Q: The target is the Staphylococcus arginine repressor: MKREERQKFIEIIVQHNCITSKQDVIDIIEARFGIHFSLTTIANDFLQLNIHKVPSQHHRSRYQLISNDKPKYLEMLKKLYTDDIQRITVINHCILIQSSPGFGQTINFYIDALNLPDIIGTVSGNDTTMIMTRSTEVARCVVTTLFPAHQL

The starting design is a 90-residue minibinder: SDEEAKRRGRELLRRLIEAVRRGDDEEADRVLEELRKVNEGGVRIIPQSTDEFVQINVIVDGRFWIFRYKKKPPAAYAVIILEMAIMVLE

Computed backbone of the complex, before any changes:
Amino acid sequence: MKREERQKFIEIIVQHNCITSKQDVIDIIEARFGIHFSLTTIANDFLQLNIHKVPSQHHRSRYQLISNDKPKYLEMLKKLYTDDIQRITVINHCILIQSSPGFGQTINFYIDALNLPDIIGTVSGNDTTMIMTRSTEVARCVVTTLFPAHQL
Amino acid sequence: SDEEAKRRGRELLRRLIEAVRRGDDEEADRVLEELRKVNEGGVRIIPQSTDEFVQINVIVDGRFWIFRYKKKPPAAYAVIILEMAIMVLE
């Protein structure tokens, strides 16, 4: 199965099913095609397709394709701040954001999508997002912009 | 083995740091292609480079990390991000 074919099918799966883990996608593909893809392969496909875990008030958080709707990115970050961000620390030029498992890359995606000029690099893991800026003062300004309710 | 893949990943990332410090784009591109070959024992490194940024995905110890830096000077910021990638491979 070619990468493009696999990725088209992943989009269909995520759009028509309640996917709460990448393993759900692996299992569905294996059941339908008899092909086992690694978690690594599916994780990279999710990133290329802009599929991220999205908070929900009415049901469990699930993976969704994120459209290029920039006006909602900051609103989603405020919701994440309330529900899933556990700690924000400014360390030198960097902002360290600790979150519920599965949201580190999601937070990173929304922040990157805002395309803030003061952000020069990012790192994200399963529960961690780090945002690099040019100075501590700039890092604090970025925190205020992204999370106005947060007190440093 | 995981340890061999981690060591190779760290060695390649150190080469990338040196290339970035020198502005040696040809060496940086060669190293990114070598990084893509790291896929053994639960360790995988997946680089992506555009005109604007470099992104390096690292899967290690059951965890998934994304390292991204802009291709603009100063090189010191890219170096800091790449040093963090080395740290998760230790």

How does it sit?

A: Its third strand pairs with the backbone of target Ile120, Thr122 and Ser124, while its third helix covers target Val123, Met130 and Met132. All structures and outcomes here are a model's predictions, not measurements.

Q: What happens with binder changes Tyr77Arg and Ile80Leu?

A: Both original residues touch target Met132, and the tyrosine also meets target Ile120. Predicted affinity falls, and the mutant has no reliable placement. Arginine may suit this nonpolar patch poorly.

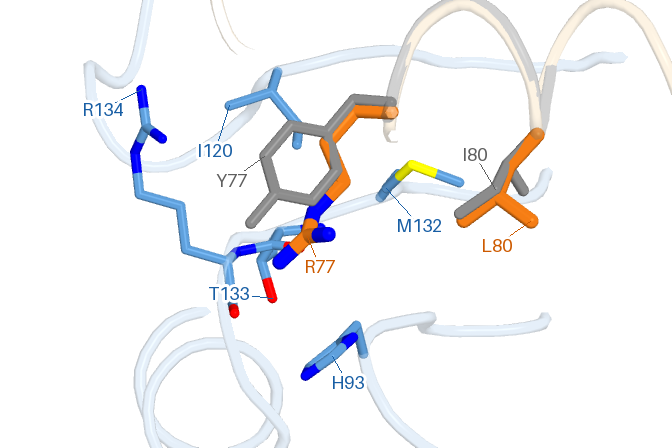
Tyr77Arg and Ile80Leu near target Ile120 and Met132, with old side chains gray, new ones orange and target residues blue. Only one of the repeated predictions is pictured each time, with dashes for its possible hydrogen bonds; the description keeps to bonds found in a majority of the models.

Q: And Ile66Asn with Tyr77Phe?

A: The isoleucine rests against target Gln105, the tyrosine against target Ile120 and Met132. The modelled interface improves greatly, making this the working design. Asparagine keeps the backbone pairing and hydrogen-bonds to target Asn108, while phenylalanine preserves the ring's contacts. Either the new bond or shedding the hydroxyl could help.

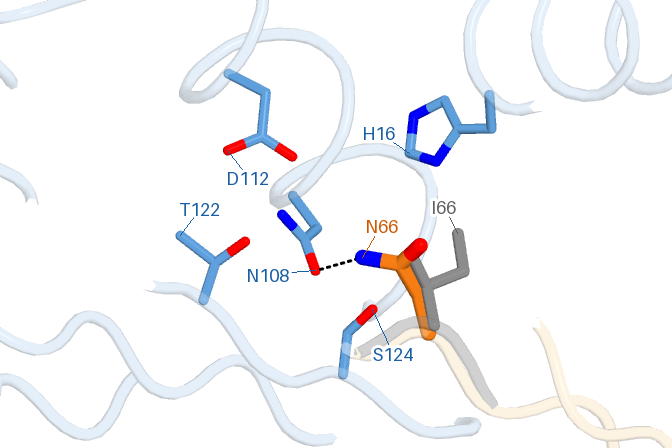
Ile66Asn near target Asn108 and Ser124.

Q: What about Phe67Thr and Pro74Trp?

A: The phenylalanine lies on target Val123, and the proline grazes target Arg134. This mutant is far less likely to bind, by the model. Threonine still meets the valine, and tryptophan reaches target Ile120 and Arg134, perhaps without compensating for the lost phenyl ring.

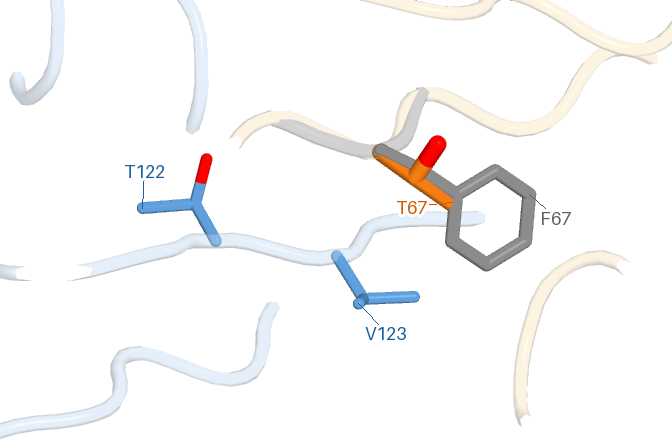
Phe67Thr beside target Thr122 and Val123.

Q: Gln55Phe, Pro74Asn and Ile81Arg?

A: The glutamine and proline only skim the target, whereas the isoleucine nestles against target Gly121, Val123 and Met132. Predicted affinity falls sharply, with no dependable pose. Burying a charge in that patch is a plausible cause.

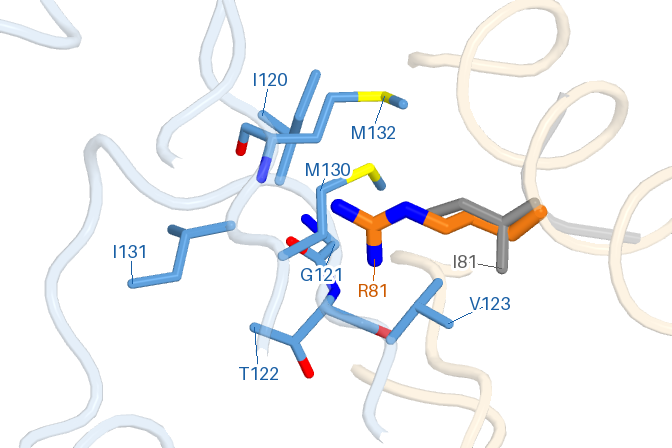
Ile81Arg near target Gly121, Val123 and Met132.

Q: How do Arg68Glu and Ile81Met fare?

A: The arginine forms a salt bridge with target Asp112, and the isoleucine fills the patch just described. The pair is expected to hurt badly, and no convincing complex emerges. Glutamate probably repels the aspartate, though methionine may contribute.

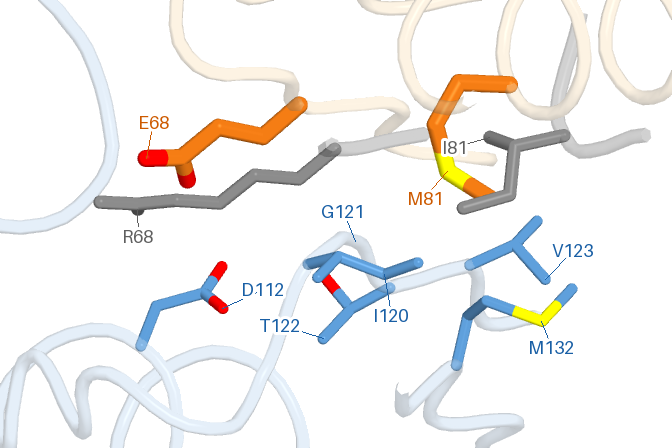
Arg68Glu and Ile81Met near target Asp112 and Val123.

Q: Gln48Ile with Gln55Ile?

A: Binder Gln48 contacts target Asn17 and Cys18, while binder Gln55 brushes target His16, Asn17 and Asp112. The mutant severely underperforms in silico, and its placement is uncertain. Losing both polar side chains may suit these largely polar neighbours poorly.

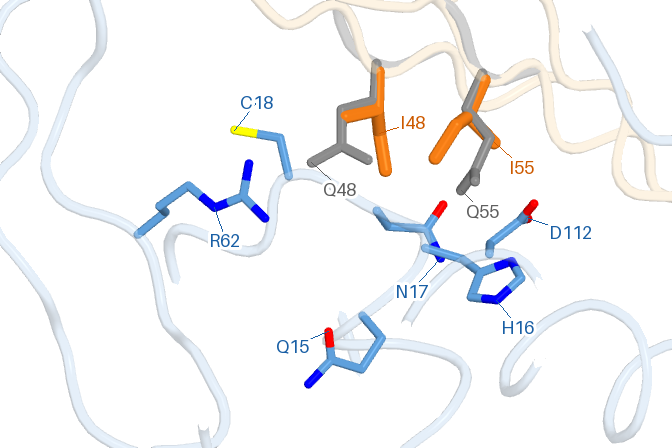
Gln48Ile and Gln55Ile near target His16, Asn17 and Cys18.

Q: What of Gln55Asn and Ile59Glu?

A: The glutamine has those same light contacts, and the isoleucine now lies on target Ala31. The modelled interface deteriorates greatly. Asparagine skims target Asn44 and Leu47, and glutamate hydrogen-bonds to target Thr40. Binder Asn66 and Lys70 lose hydrogen bonds, which may outweigh that gain.

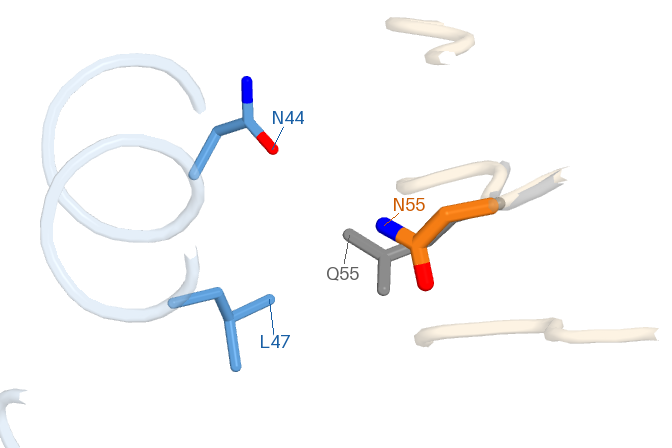
Gln55Asn near target Asn44 and Leu47.

Q: Gln55His, Trp65Thr and Phe77Tyr?

A: The glutamine makes little contact, the tryptophan covers target Gly125, and the phenylalanine meets target Ile120 and Met132. Predicted affinity falls. Histidine hydrogen-bonds to target Arg32 and tyrosine keeps the ring's contacts, but threonine hardly reaches the target and binder Lys70 loses hydrogen bonds, suggesting a looser strand.

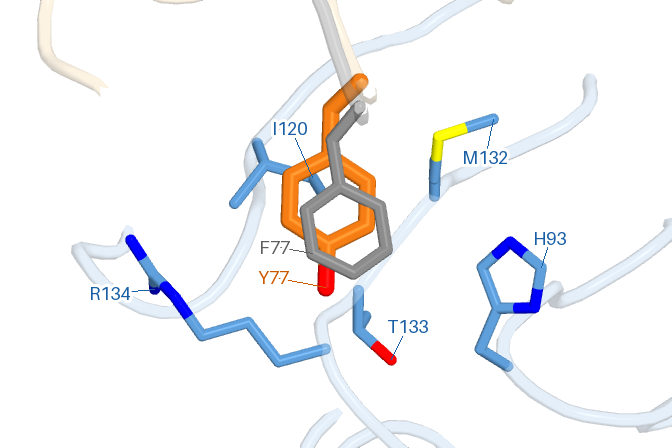
Phe77Tyr near target Ile120 and Met132.

Q: And Phe64Leu with Pro73Ala?

A: The phenylalanine leans on target Arg32 and Gln105, the proline on target Ile120. Predicted affinity rises sharply, and this becomes the working design. Leucine retains only the backbone hydrogen bond to target Gln105, and alanine keeps the proline's contact. The contacts don't explain the gain.

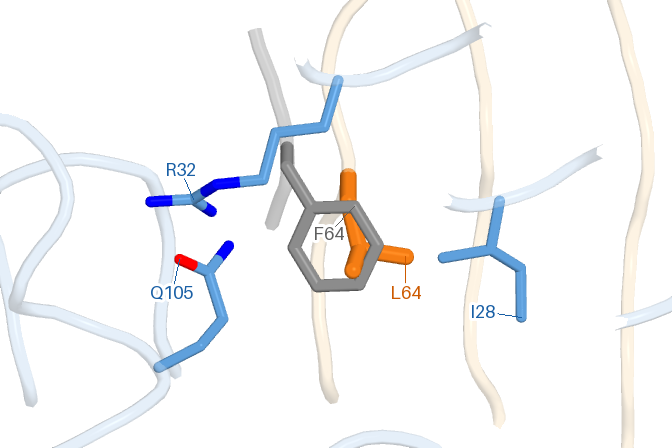
Phe64Leu near target Arg32 and Gln105.

Q: What follows from Ile59Thr and Leu64Glu?

A: The isoleucine touches target Ala31, and the leucine's backbone bonds to target Gln105. These changes are expected to hurt considerably. That bond survives, but threonine has no stable contact and the binder shifts, meeting target Thr40 and Ala43. Nonpolar side chains here may help seat it.

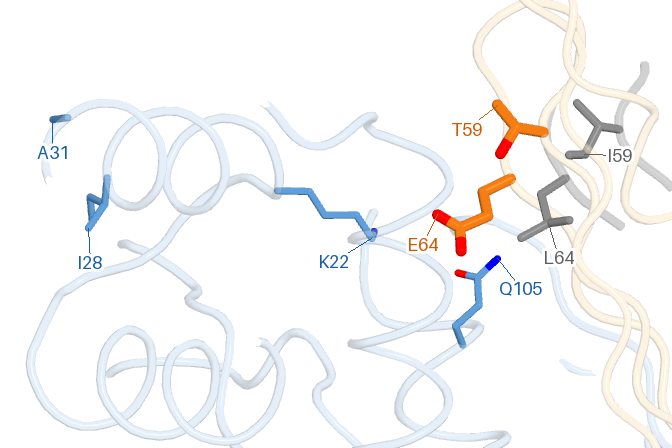
Leu64Glu and Ile59Thr near target Ala31 and Gln105.

Q: Gln48Phe and Gln55Glu?

A: In the working design, these glutamines hydrogen-bond to the backbone of target Cys18 and His16, respectively. The mutant underperforms in silico. Phenylalanine finds target Ile28 and glutamate forms a salt bridge with target Arg32, apparently a poor exchange for those bonds.

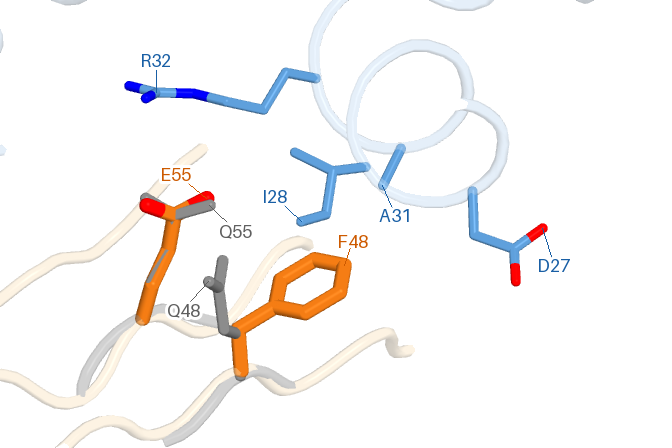
Gln48Phe and Gln55Glu near target Ile28 and Arg32.

Q: How about Gln48Ala with Asn66Ile?

A: The glutamine bonds to target Cys18, and the asparagine's backbone pairs with target Ser124. Binding is less likely, by the model. Isoleucine keeps the pairing and touches target His16 and Gln105. Alanine meets the cysteine without a hydrogen bond, so lost polarity at either site might matter.

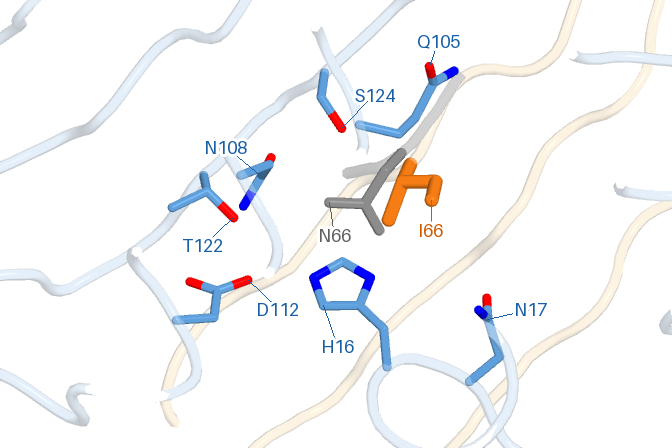
Asn66Ile near target His16, Gln105 and Ser124.

Q: Glu40Tyr, Gln48Ile and Ala76Glu?

A: Of the original three, only the glutamine holds a steady contact, with target Cys18. The mutant outperforms the working design in silico and replaces it. The binder shifts, and none of the new residues consistently touches the target. The gain is unexplained, but the glutamine's bond appears dispensable.

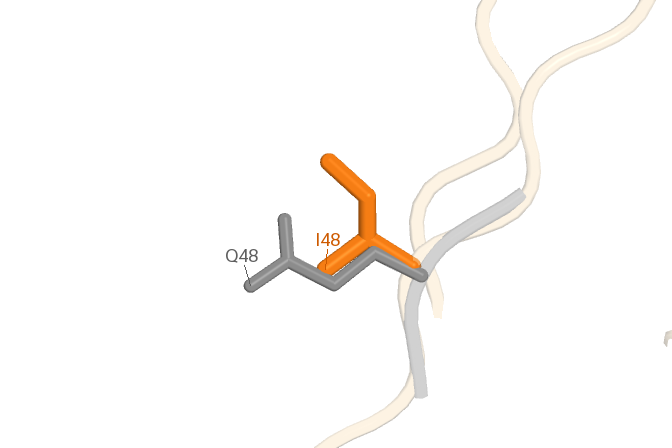
Gln48Ile, with no target residue close enough to draw.

Q: What do Tyr69Gln and Met84Ile do?

A: The tyrosine brushes target Ile120 and Gly121, and the methionine rests on target Met130. The modelled interface deteriorates. Both replacements keep the same partners, so contacts give no clear reason, although branched isoleucine may fit less well than flexible methionine.

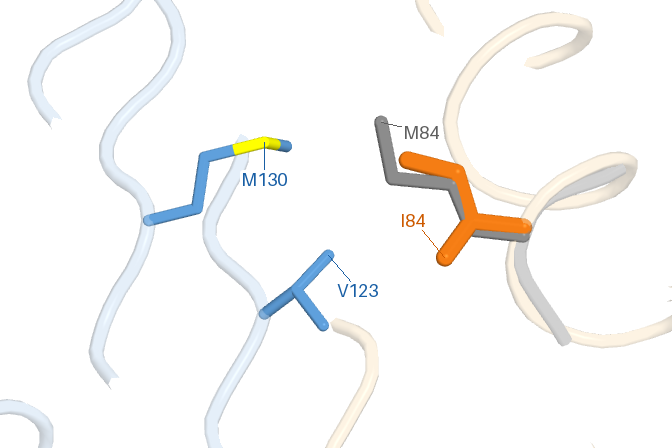
Met84Ile near target Val123 and Met130.

Q: Arg68Tyr, Lys70Trp and Phe77Val?

A: The arginine pairs with target Asp112, the lysine bonds to the backbone of target Leu116 and Ile119, and the phenylalanine contacts target His93, Ile120 and Met132. Predicted affinity falls steeply, leaving no trustworthy pose. The replacements probably sacrifice the salt bridge, lysine's hydrogen bonds and ring packing together.

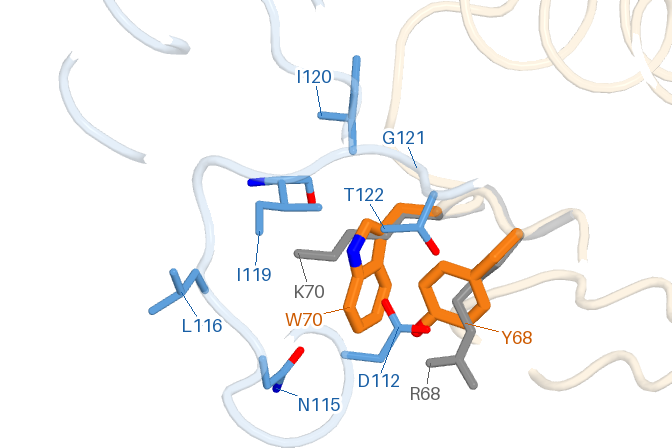
Lys70Trp and Arg68Tyr near target Asp112, Leu116 and Ile119.

Q: And Arg15Glu with Tyr69Phe?

A: The arginine has no lasting target contact, and the tyrosine grazes target Ile120 and Gly121. Predicted affinity is about unchanged, so the working design stays. Binder Asn66 loses a hydrogen bond to target Gln105, while phenylalanine keeps the light contacts, suggesting the hydroxyl matters little.

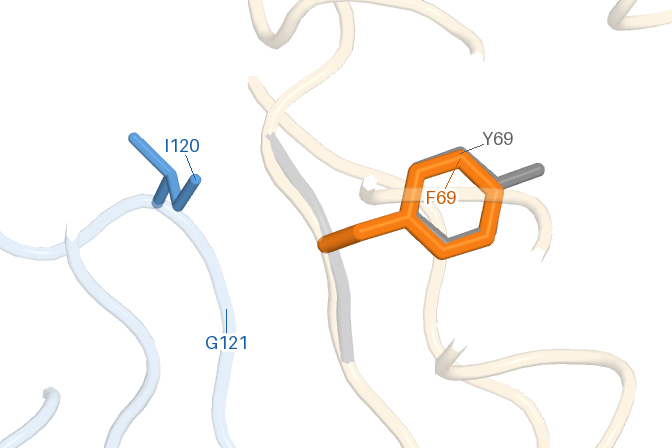
Tyr69Phe beside target Ile120 and Gly121.

Q: Asn57Ser, Asn66Ile and Phe77Tyr?

A: Binder Asn57 lies against target Leu47, binder Asn66 hydrogen-bonds to target Gln105 and Ser124, and the phenylalanine meets target His93, Ile120 and Met132. The combination is expected to hurt. Tyrosine keeps those partners, but serine scarcely reaches the leucine and isoleucine cannot form side-chain hydrogen bonds, which may explain the decline.

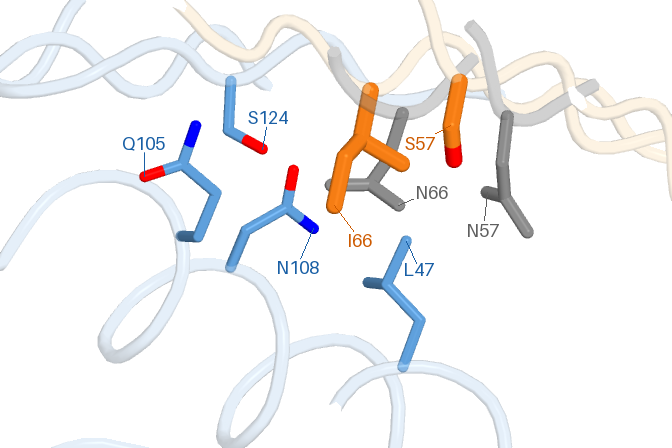
Asn66Ile and Asn57Ser near target Leu47, Gln105 and Ser124.

Q: Which design comes out best overall?

A: The one carrying Glu40Tyr, Gln48Ile, Phe64Leu, Ile66Asn, Pro73Ala, Ala76Glu and Tyr77Phe, whose predicted affinity is far above the start's: SDEEAKRRGRELLRRLIEAVRRGDDEEADRVLEELRKVNYGGVRIIPISTDEFVQINVIVDGRLWNFRYKKKAPAEFAVIILEMAIMVLE

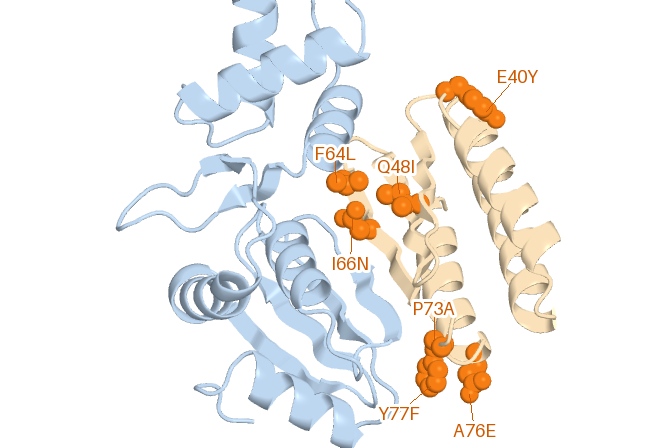
The final complex, with the target pale blue, the binder pale orange and changed side chains as orange spheres.

Q: What does this target want from a binder?

A: The predictions favor a strand paired with target Ile120, Thr122 and Ser124. Along it, they favor a small hydrogen-bonding side chain at binder position 66, arginine at 68 for target Asp112, and lysine at 70 for the backbone of the target's loop. Leucine at 64 and aromatics at 65 and 67 supply packing.

On the binder's helix, they favor nonpolar Phe77, Ile80, Ile81 and Met84 over target Ile120, Val123, Met130 and Met132. They disfavor mutants with arginine at binder position 77 or 81, acid at 68, or polar replacements at 59 and 64. Because every change comes with others, each single-position preference remains an inference.